# Minibinder design against a Nocardiaceae PAS domain-containing protein

The target is a PAS domain-containing protein from Nocardiaceae.

Target sequence: MSAQAEYEERRRPTPETPLGYLEQLPALVLLERLPVPVLAVENDGTVVHANSAFEEMLGHPVASLRGRPVSEFLNLDDAPAGADAVEHLRESATTPVDLAHQDGSRVRALVSRPILRRQDDPVTLVCFHDVTEQLWNGGRAPGF

Starting minibinder: HIKKLSESKKFIYTDEYGDKFFLTFTIIPIQSDDDEDPYLGQLLELELEEYDEDEEDEDIEEVTADNIYDAYKDLVDRVKEKFKKLQ

Predicted starting complex, target first:
């Protein structure tokens, strides 16, 4: 009876999709266990995945996010689209970005990329740190 | 202030399949200009490398998915304490 358990093979799924690729990344499992909002996007800006912390930050269930352009959640009058939206996130590392909460309110967040990746990777992972209260409660902009 | 108060720590991460990696967390504090609340927030950078038994130092702490949150939290707390000491 237990012989099959003793000979159990270790297996990783062969990736056939961007989500399948993500599920094989050890980093994704780690990031799911952290209280850090995480978003995964394809190079064309299509959302592939978000963790629970991201869902809590913006109020969007991950099932409602997948397949949608990330630009829908950038709270900018002239939001970049497609690959330009991904580049916007890459350029914003030390400057907060504006994000749109499901209820219409504004969320300000710092953006980082947790893993150094080659440019030919099919997916970009970004992490956020919500600073909305810090910027609101500070009361004064830098240089006041 | 462009003073680096970052903290990095390297771990041995064992995944759900039993595969090992070198995992490095780097926590980078971001400062605001608000004198009353100068800690704006932090960024997380994470690096995974293939495990190399020849590069293992006996002092490297091991982690899994079950305790990775505590490892992250401890590092963030150290960054915040270093930041407070310089205020």
């Amino acid at each position: 009876m237990s012989a099959q358990a003793e000979y159990e093979e270790r297996r990783r799924p062969t990736p056939e999709t961007p989500l399948g690729y993500l599920e094989q990344l050890p980093a994704l499992v780690l990031l799911e266990r952290l209280p850090v909002p995480v978003l995964a996007v394809e190079n064309d800006g299509t959302v592939v995945h978000a963790n629970s912390a991201f869902e809590e930050m913006l109020g969007h269930p991950v099932a409602s996010l997948r397949g949608r352009p990330v630009s829908e959640f950038l709270n900018l009058d002239d939001a970049p689209a497609g690959a330009d939206a991904v580049e916007h996130l890459r350029e914003s590392a030390t400057t907060p970005v504006d994000l749109a909460h499901q209820d219409g309110s504004r969320v300000r967040a710092l953006v980082s990329r947790p893993i150094l990746r080659r440019q030919d990777d099919p997916v970009t992972l970004v992490c956020f740190h919500d600073v909305t209260e810090q910027l609101w409660n500070g009361g004064r902009a830098p240089g006041f | 202030h462009i003073k680096k108060l970052s903290e990095s720590k390297k771990f041995i991460y064992t995944d759900e399949y039993g595969d090992k990696f070198f995992l490095t967390f780097t926590i980078i504090p971001i400062q605001s200009d608000d004198d009353e609340d100068p800690y704006l927030g932090q960024l997380l950078e994470l690096e995974l490398e293939e495990y190399d038994e020849d590069e293992e130092d006996e002092d490297i702490e091991e982690v899994t998915a079950d305790n990775i949150y505590d490892a992250y939290k401890d590092l963030v707390d150290r960054v915040k304490e270093k930041f407070k000491k310089l205020q």

All structures and effects on binding described here are computer predictions, not measurements.

## Step 1: E45K

Binder Glu45, on the third strand, grazes target Arg113. The mutation is predicted to diminish binding sharply, leaving no reliable bound structure. Losing an acid beside this arginine, and adding a like charge, plausibly explains it.

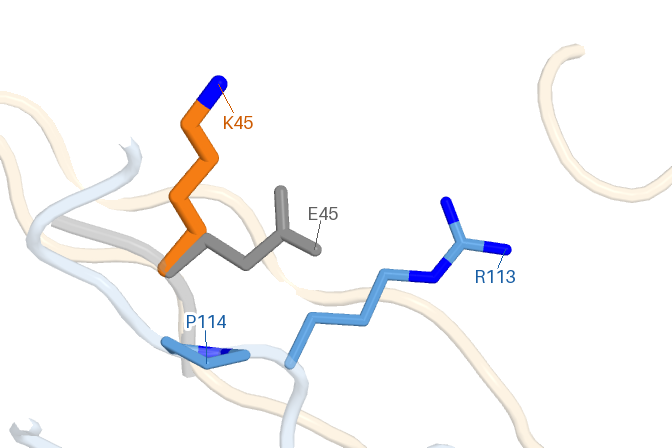
E45K near target Arg113 and Pro114, with the old side chain gray, the new one orange and target residues blue. Here and below, any dashes link polar atoms that lie close in one sampled model; only those that persist from model to model count as bonds in the text.

## Step 2: L40R/G41I/E50D

On the same strand, Leu40 packs against target Leu110, Val131, Gln134 and Leu135, Gly41 brushes target His129, and Glu50 has no lasting partner. Together the mutations are predicted to diminish binding greatly. No convincing complex forms. Isoleucine may crowd the space glycine leaves, but the cause is not isolated.

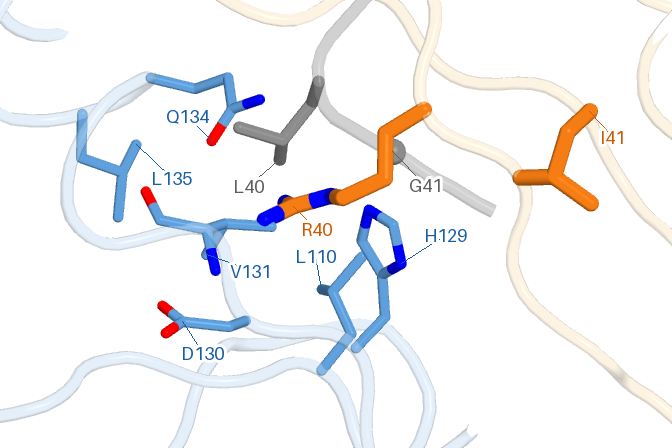
L40R/G41I with target Leu110, His129, Val131 and Leu135.

## Step 3: L40Y/E45G/L48K

Besides changing Leu40 and Glu45 again, this step replaces Leu48, which rests on target Pro26, Ala27 and Leu30. Predicted binding falls steeply, and the placement becomes uncertain. Lysine on a nonpolar patch and a flexible glycine within the strand are both possible costs.

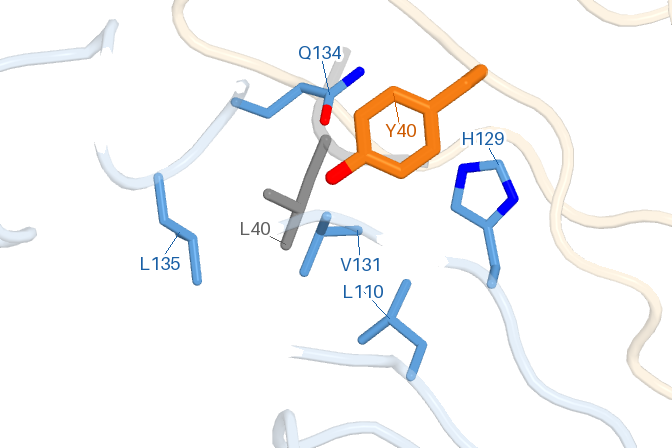
L40Y with target Leu110, Val131, Gln134 and Leu135.

## Step 4: D15F

Asp15, on the binder's first strand, forms a salt bridge with target Arg12. Phenylalanine here is predicted to diminish binding severely. The model finds no dependable arrangement, perhaps because a bulky ring fits poorly where a short side chain sat.

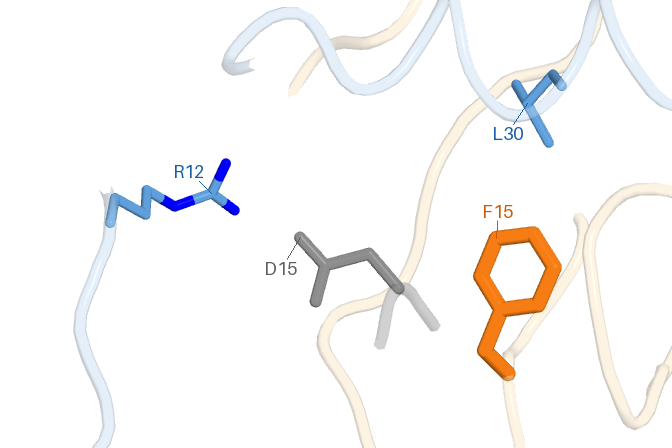
D15F with target Arg12 and Leu30.

## Step 5: Y69W

Tyr69, in the binder's helix, lies against target Pro35. The swap is predicted to diminish binding. Tryptophan keeps that contact, and binder Glu47 gains a salt bridge to target Arg117, so the contacts do not explain the decline. The larger ring may be awkward to accommodate.

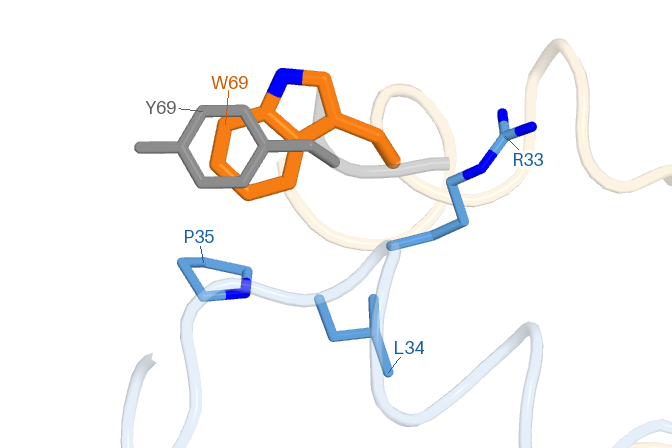
Y69W with target Arg33, Leu34 and Pro35.

## Step 6: L44Y

Leu44, on the third strand, packs against target Val36. A large drop in binding is predicted, with no trustworthy docking. Tyrosine's hydroxyl may lack a partner on this nonpolar surface.

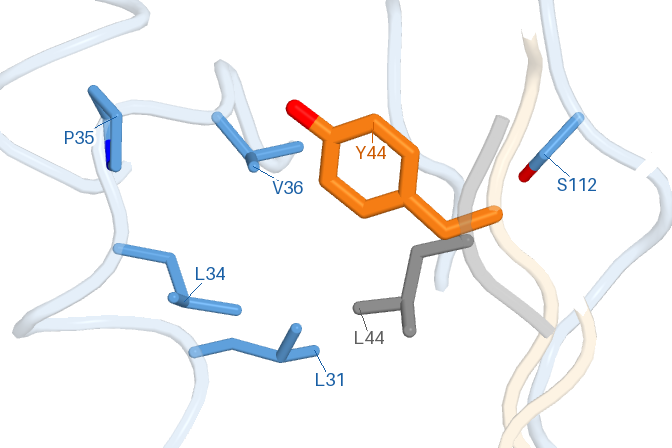
L44Y with target Leu31, Leu34, Val36 and Ser112.

## Step 7: Q42P/L44F/Y69A

Binder Gln42 only skims target His129, while Leu44 and Tyr69 meet target Val36 and Pro35. Predicted binding is essentially unchanged, so the parent sequence stays.

The binder shifts. Pro42 packs on target His129 and Phe144 and makes a backbone hydrogen bond with His129, Phe44 reaches target Val36 and Cys127, and Ala69 still meets Pro35. Some packing by binder Leu40, Leu48 and Tyr72 is lost. A ring can evidently fit at position 44 in this combination, which casts suspicion on tyrosine's hydroxyl.

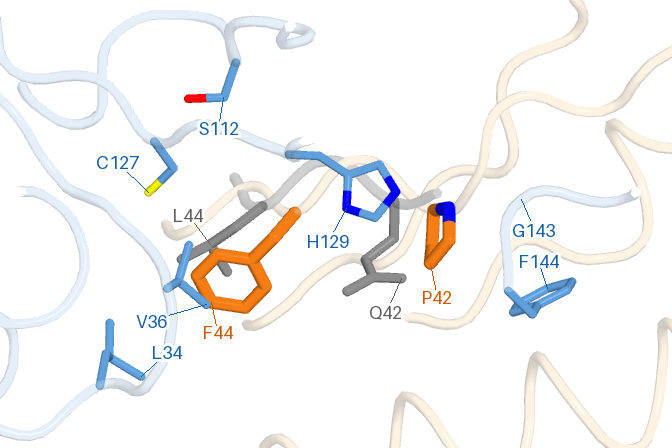
Q42P/L44F with target Val36, Cys127, His129 and Phe144.

## Step 8: Y17N/L40R/A65D

The binder's loop residues Tyr17 and Ala65 make backbone hydrogen bonds with target Arg10 and Arg33, and pack on target Arg12 and Arg33, respectively. Leu40 covers the patch around target Val131. The trio is predicted to leave binding about the same and is not kept.

In a shifted complex, Asn17 disengages, Arg40 packs and hydrogen-bonds with target Gln134, and Asp65 preserves the Arg33 contacts. Binder Asp15 and Asp66 lose their salt bridges, while Phe25, Ile30 and Glu45 gain packing. Arginine is tolerable at position 40 here, suggesting that step 2 involved its companion mutations.

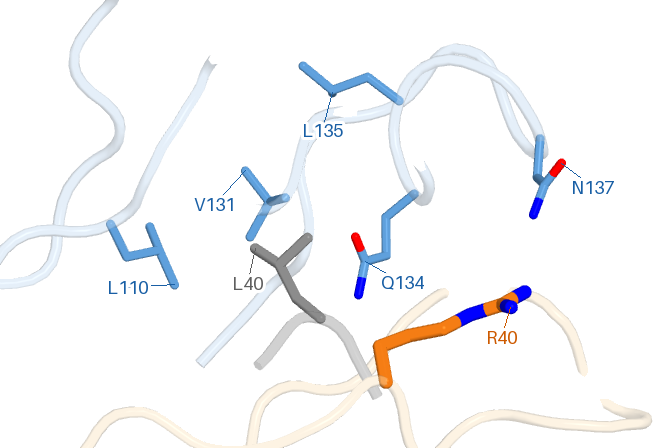
L40R with target Leu110, Val131, Gln134 and Leu135.

## Step 9: L43A/L46N/Y72R

Strand residue Leu43 contacts target Leu110, Val111 and Ser112, and Leu46 contacts target Ile115. Tyr72, in the binder's helix, covers target Leu34, Pro35 and Val36. Replacing all three is predicted to diminish binding drastically. No credible complex remains, probably because so much hydrophobic packing disappears at once.

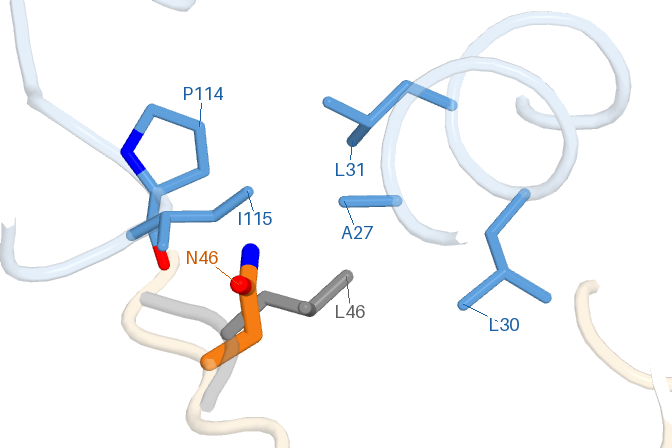
L46N with target Leu30, Leu31 and Ile115.

## Step 10: E45I/E47F/Y72M

Binder Glu45 lies beside target Arg113, Glu47 has no steady partner, and Tyr72 spans target Leu34 through Val36. Binding is predicted to suffer heavily, and the model cannot settle on a placement. Losing either the acids or the broad aromatic face could be responsible.

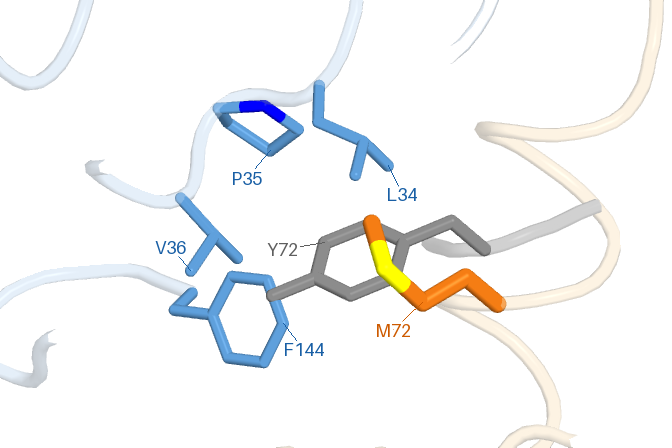
Y72M with target Leu34, Pro35 and Val36.

## Step 11: D15E

This mutation lengthens binder Asp15, the salt-bridge partner of target Arg12, by one carbon. It is predicted to diminish binding greatly, with no well-defined complex. Charge is conserved, and step 8 lost the bridge without a net penalty, so aspartate's shape may matter to the binder's own fold.

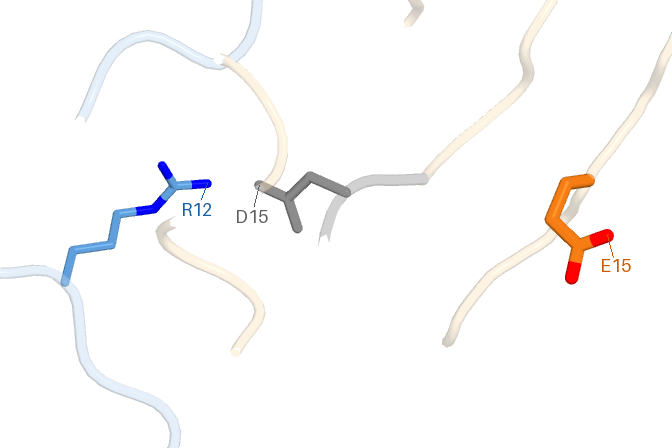
D15E with target Arg12.

## Step 12: I28L/Y39F/L75F

Ile28, on the second strand, and Leu75, in the helix, have no regular target contact, and loop residue Tyr39 just reaches target Gln134. The combination is predicted to boost binding and becomes the parent sequence.

Leu28 now packs on target Thr94, while Phe39 and Phe75 make no steady contact. As the binder shifts, its Phe25 and Leu46 reach target Leu34, and Glu45 meets target Ser112. The Asp15 salt bridge and some packing by Leu40 and Ala65 disappear. Better seating of the sheet may explain the gain, though no single mutation can be credited.

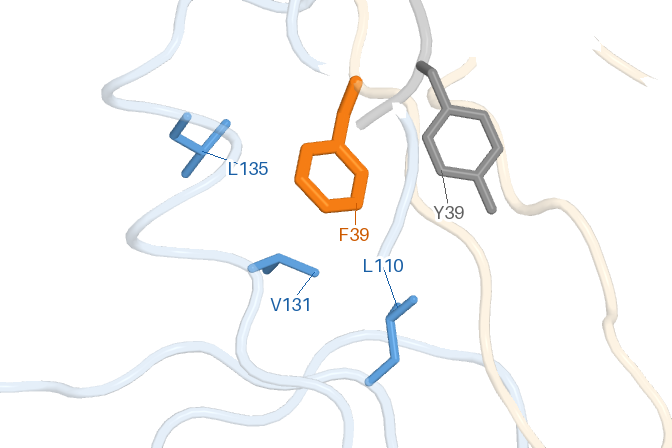
Y39F with target Leu110, Val131 and Leu135.

## Step 13: F21Y

In the new parent sequence, Phe21 on the second strand touches target Leu25 and Pro26. No appreciable change in binding is predicted, and phenylalanine stays. Tyr21 retains only Pro26, and binder Phe25 and Leu48 lose some packing. The hydroxyl seems to add nothing useful.

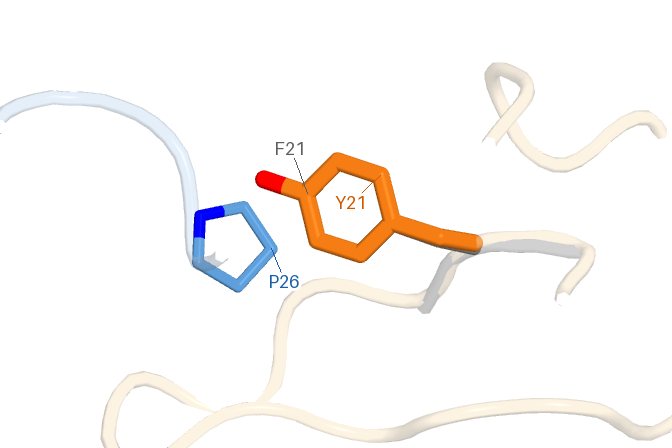
F21Y with target Pro26.

## Step 14: L48F/E50A/Y72T

Binder Leu48 packs on target Pro26, Ala27 and Leu116 and shares a backbone hydrogen bond with target Ile115. Glu50 now pairs with target Arg118, and Tyr72 covers target Leu34 through Val36. The set is predicted to diminish binding substantially.

Phe48 keeps only Ala27, Ala50 loses the salt bridge, and Thr72 hardly reaches the target. Binder Glu47 also releases target Arg117. Strand pairing, charge pairing and helix packing all appear to erode.

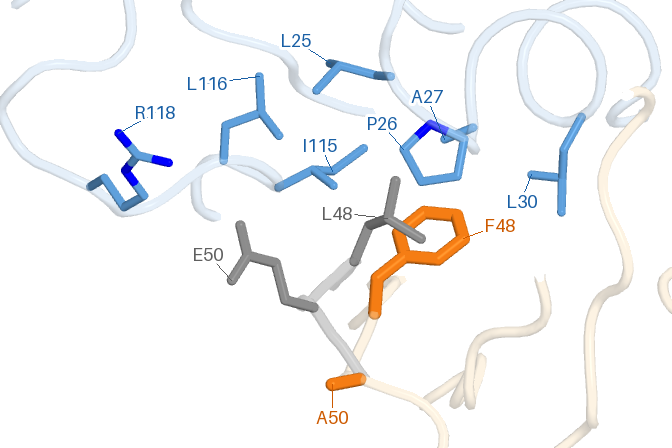
L48F/E50A with target Pro26, Ala27, Ile115 and Arg118.

## Step 15: L43F/E47L/K80R

Binder Leu43 sits against target Thr94 and Leu110 through Ser112, Glu47 forms a salt bridge with target Arg117, and Lys80 in the helix touches target Phe144. These mutations are predicted to diminish binding.

Phe43 trades Thr94 for target His129, Leu47 touches Arg117 without pairing its charge, and Arg80 only grazes Phe144. The missing salt bridge is one plausible cause.

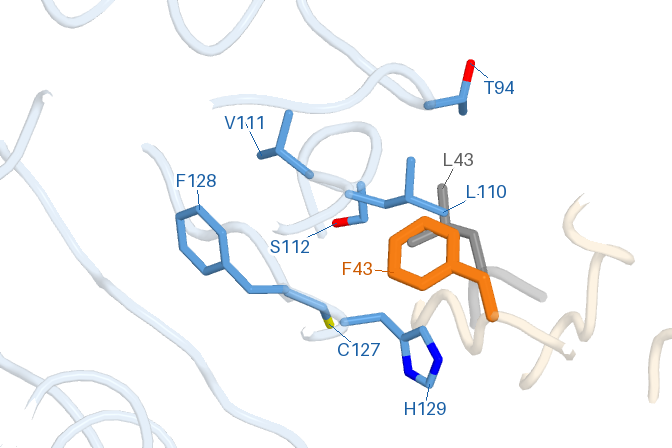
L43F with target Thr94, Leu110, Ser112 and His129.

## Step 16: L44I/L46F/A65L

Binder Leu44 meets target Val36, Leu46 meets target Leu34, Ile115 and Cys127, and Ala65 makes a backbone hydrogen bond with target Arg33. Here the prediction is a major loss of binding.

Phe46 and Leu65 add packing on target Leu31 and Val29, respectively, but Ile44 leaves Val36. The binder moves, breaking Leu48's backbone bond to target Ile115 and Glu50's bridge to target Arg118. The altered shapes may pry the strand away.

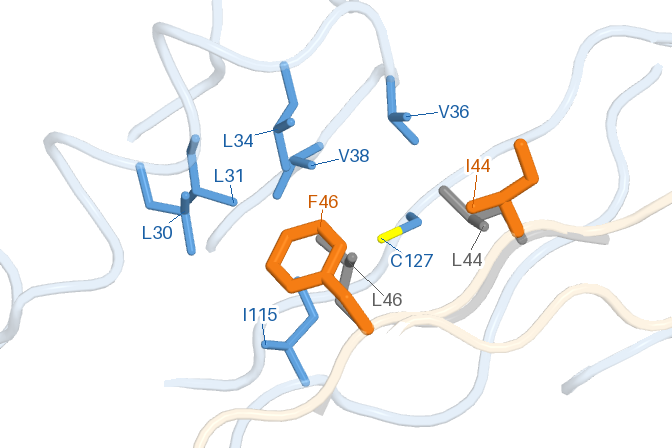
L44I/L46F with target Leu31, Val36, Ile115 and Cys127.

## Step 17: F39M

Loop residue Phe39 has no persistent target contact. With methionine, predicted binding holds roughly level, so the parent sequence is retained. Met39 reaches target Ala141 while binder Leu48 loses target Ala27, suggesting a peripheral position with little to gain.

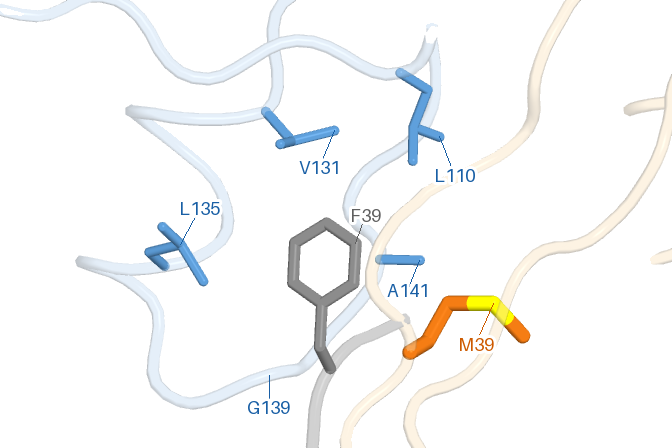
F39M with target Leu135, Gly139 and Ala141.

## Step 18: Y69A

Tyr69, in the binder's helix, still rests on target Pro35. On its own, alanine is predicted to boost binding, and it is carried forward.

Ala69 only brushes target Arg33 and Pro35, but the binder resettles. Its Leu40, Gln42 and Glu45 gain packing on target Val131, His129 and Ile115, respectively, while Phe25 and Glu45 give up other contacts. Since tryptophan was unfavorable, removing bulk probably lets the strand seat better. In step 7, the other mutations or the different parent sequence may have masked this benefit.

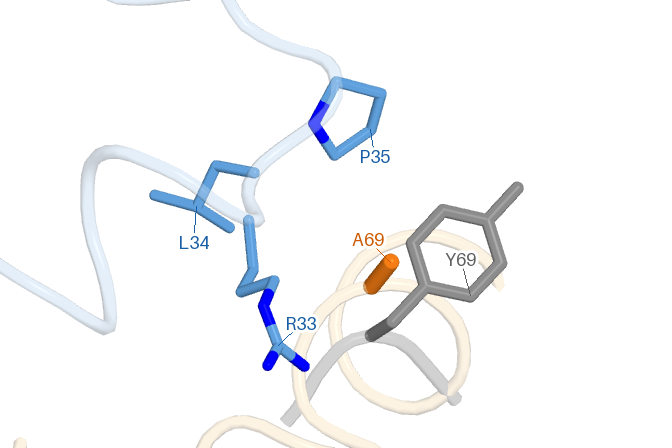
Y69A with target Arg33, Leu34 and Pro35.

## The final design and what the target favors

The best design carries I28L/Y39F/Y69A/L75F. It is predicted to bind far better than the starting minibinder, with a confidently modelled interface.

Final sequence: HIKKLSESKKFIYTDEYGDKFFLTFTILPIQSDDDEDPFLGQLLELELEEYDEDEEDEDIEEVTADNIADAYKDFVDRVKEKFKKLQ

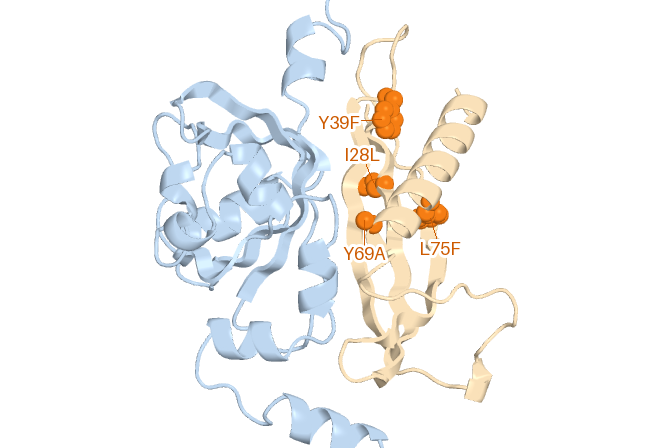
The final complex, with the target pale blue, the binder pale orange and side chains that differ from the start as orange spheres.

The predictions favor a largely hydrophobic third strand whose backbone hydrogen-bonds to target Leu116 and His129. Leucine suits binder position 43 against target Thr94 and Leu110 through Ser112, position 44 against Val36, position 46 against Ile115, and position 48 against Pro26. Position 40, near target Val131 and Leu135, seems more forgiving. An acid at binder position 45 complements target Arg113.

Binder Tyr13, Leu23 and Ile68 supply nonpolar cover for target Leu30, while Ala65 and Asp66 engage target Arg33. The helix appears to need a broad aromatic at position 72, over target Leu34 through Val36, and a small side chain at 69.

The predictions argue against lysine at binder position 45, tyrosine at 44 and tryptophan at 69, and for keeping Asp15 despite its lost salt bridge. Replacing Leu46, Leu48 or Tyr72 also looks risky, although those positions were only changed in combinations.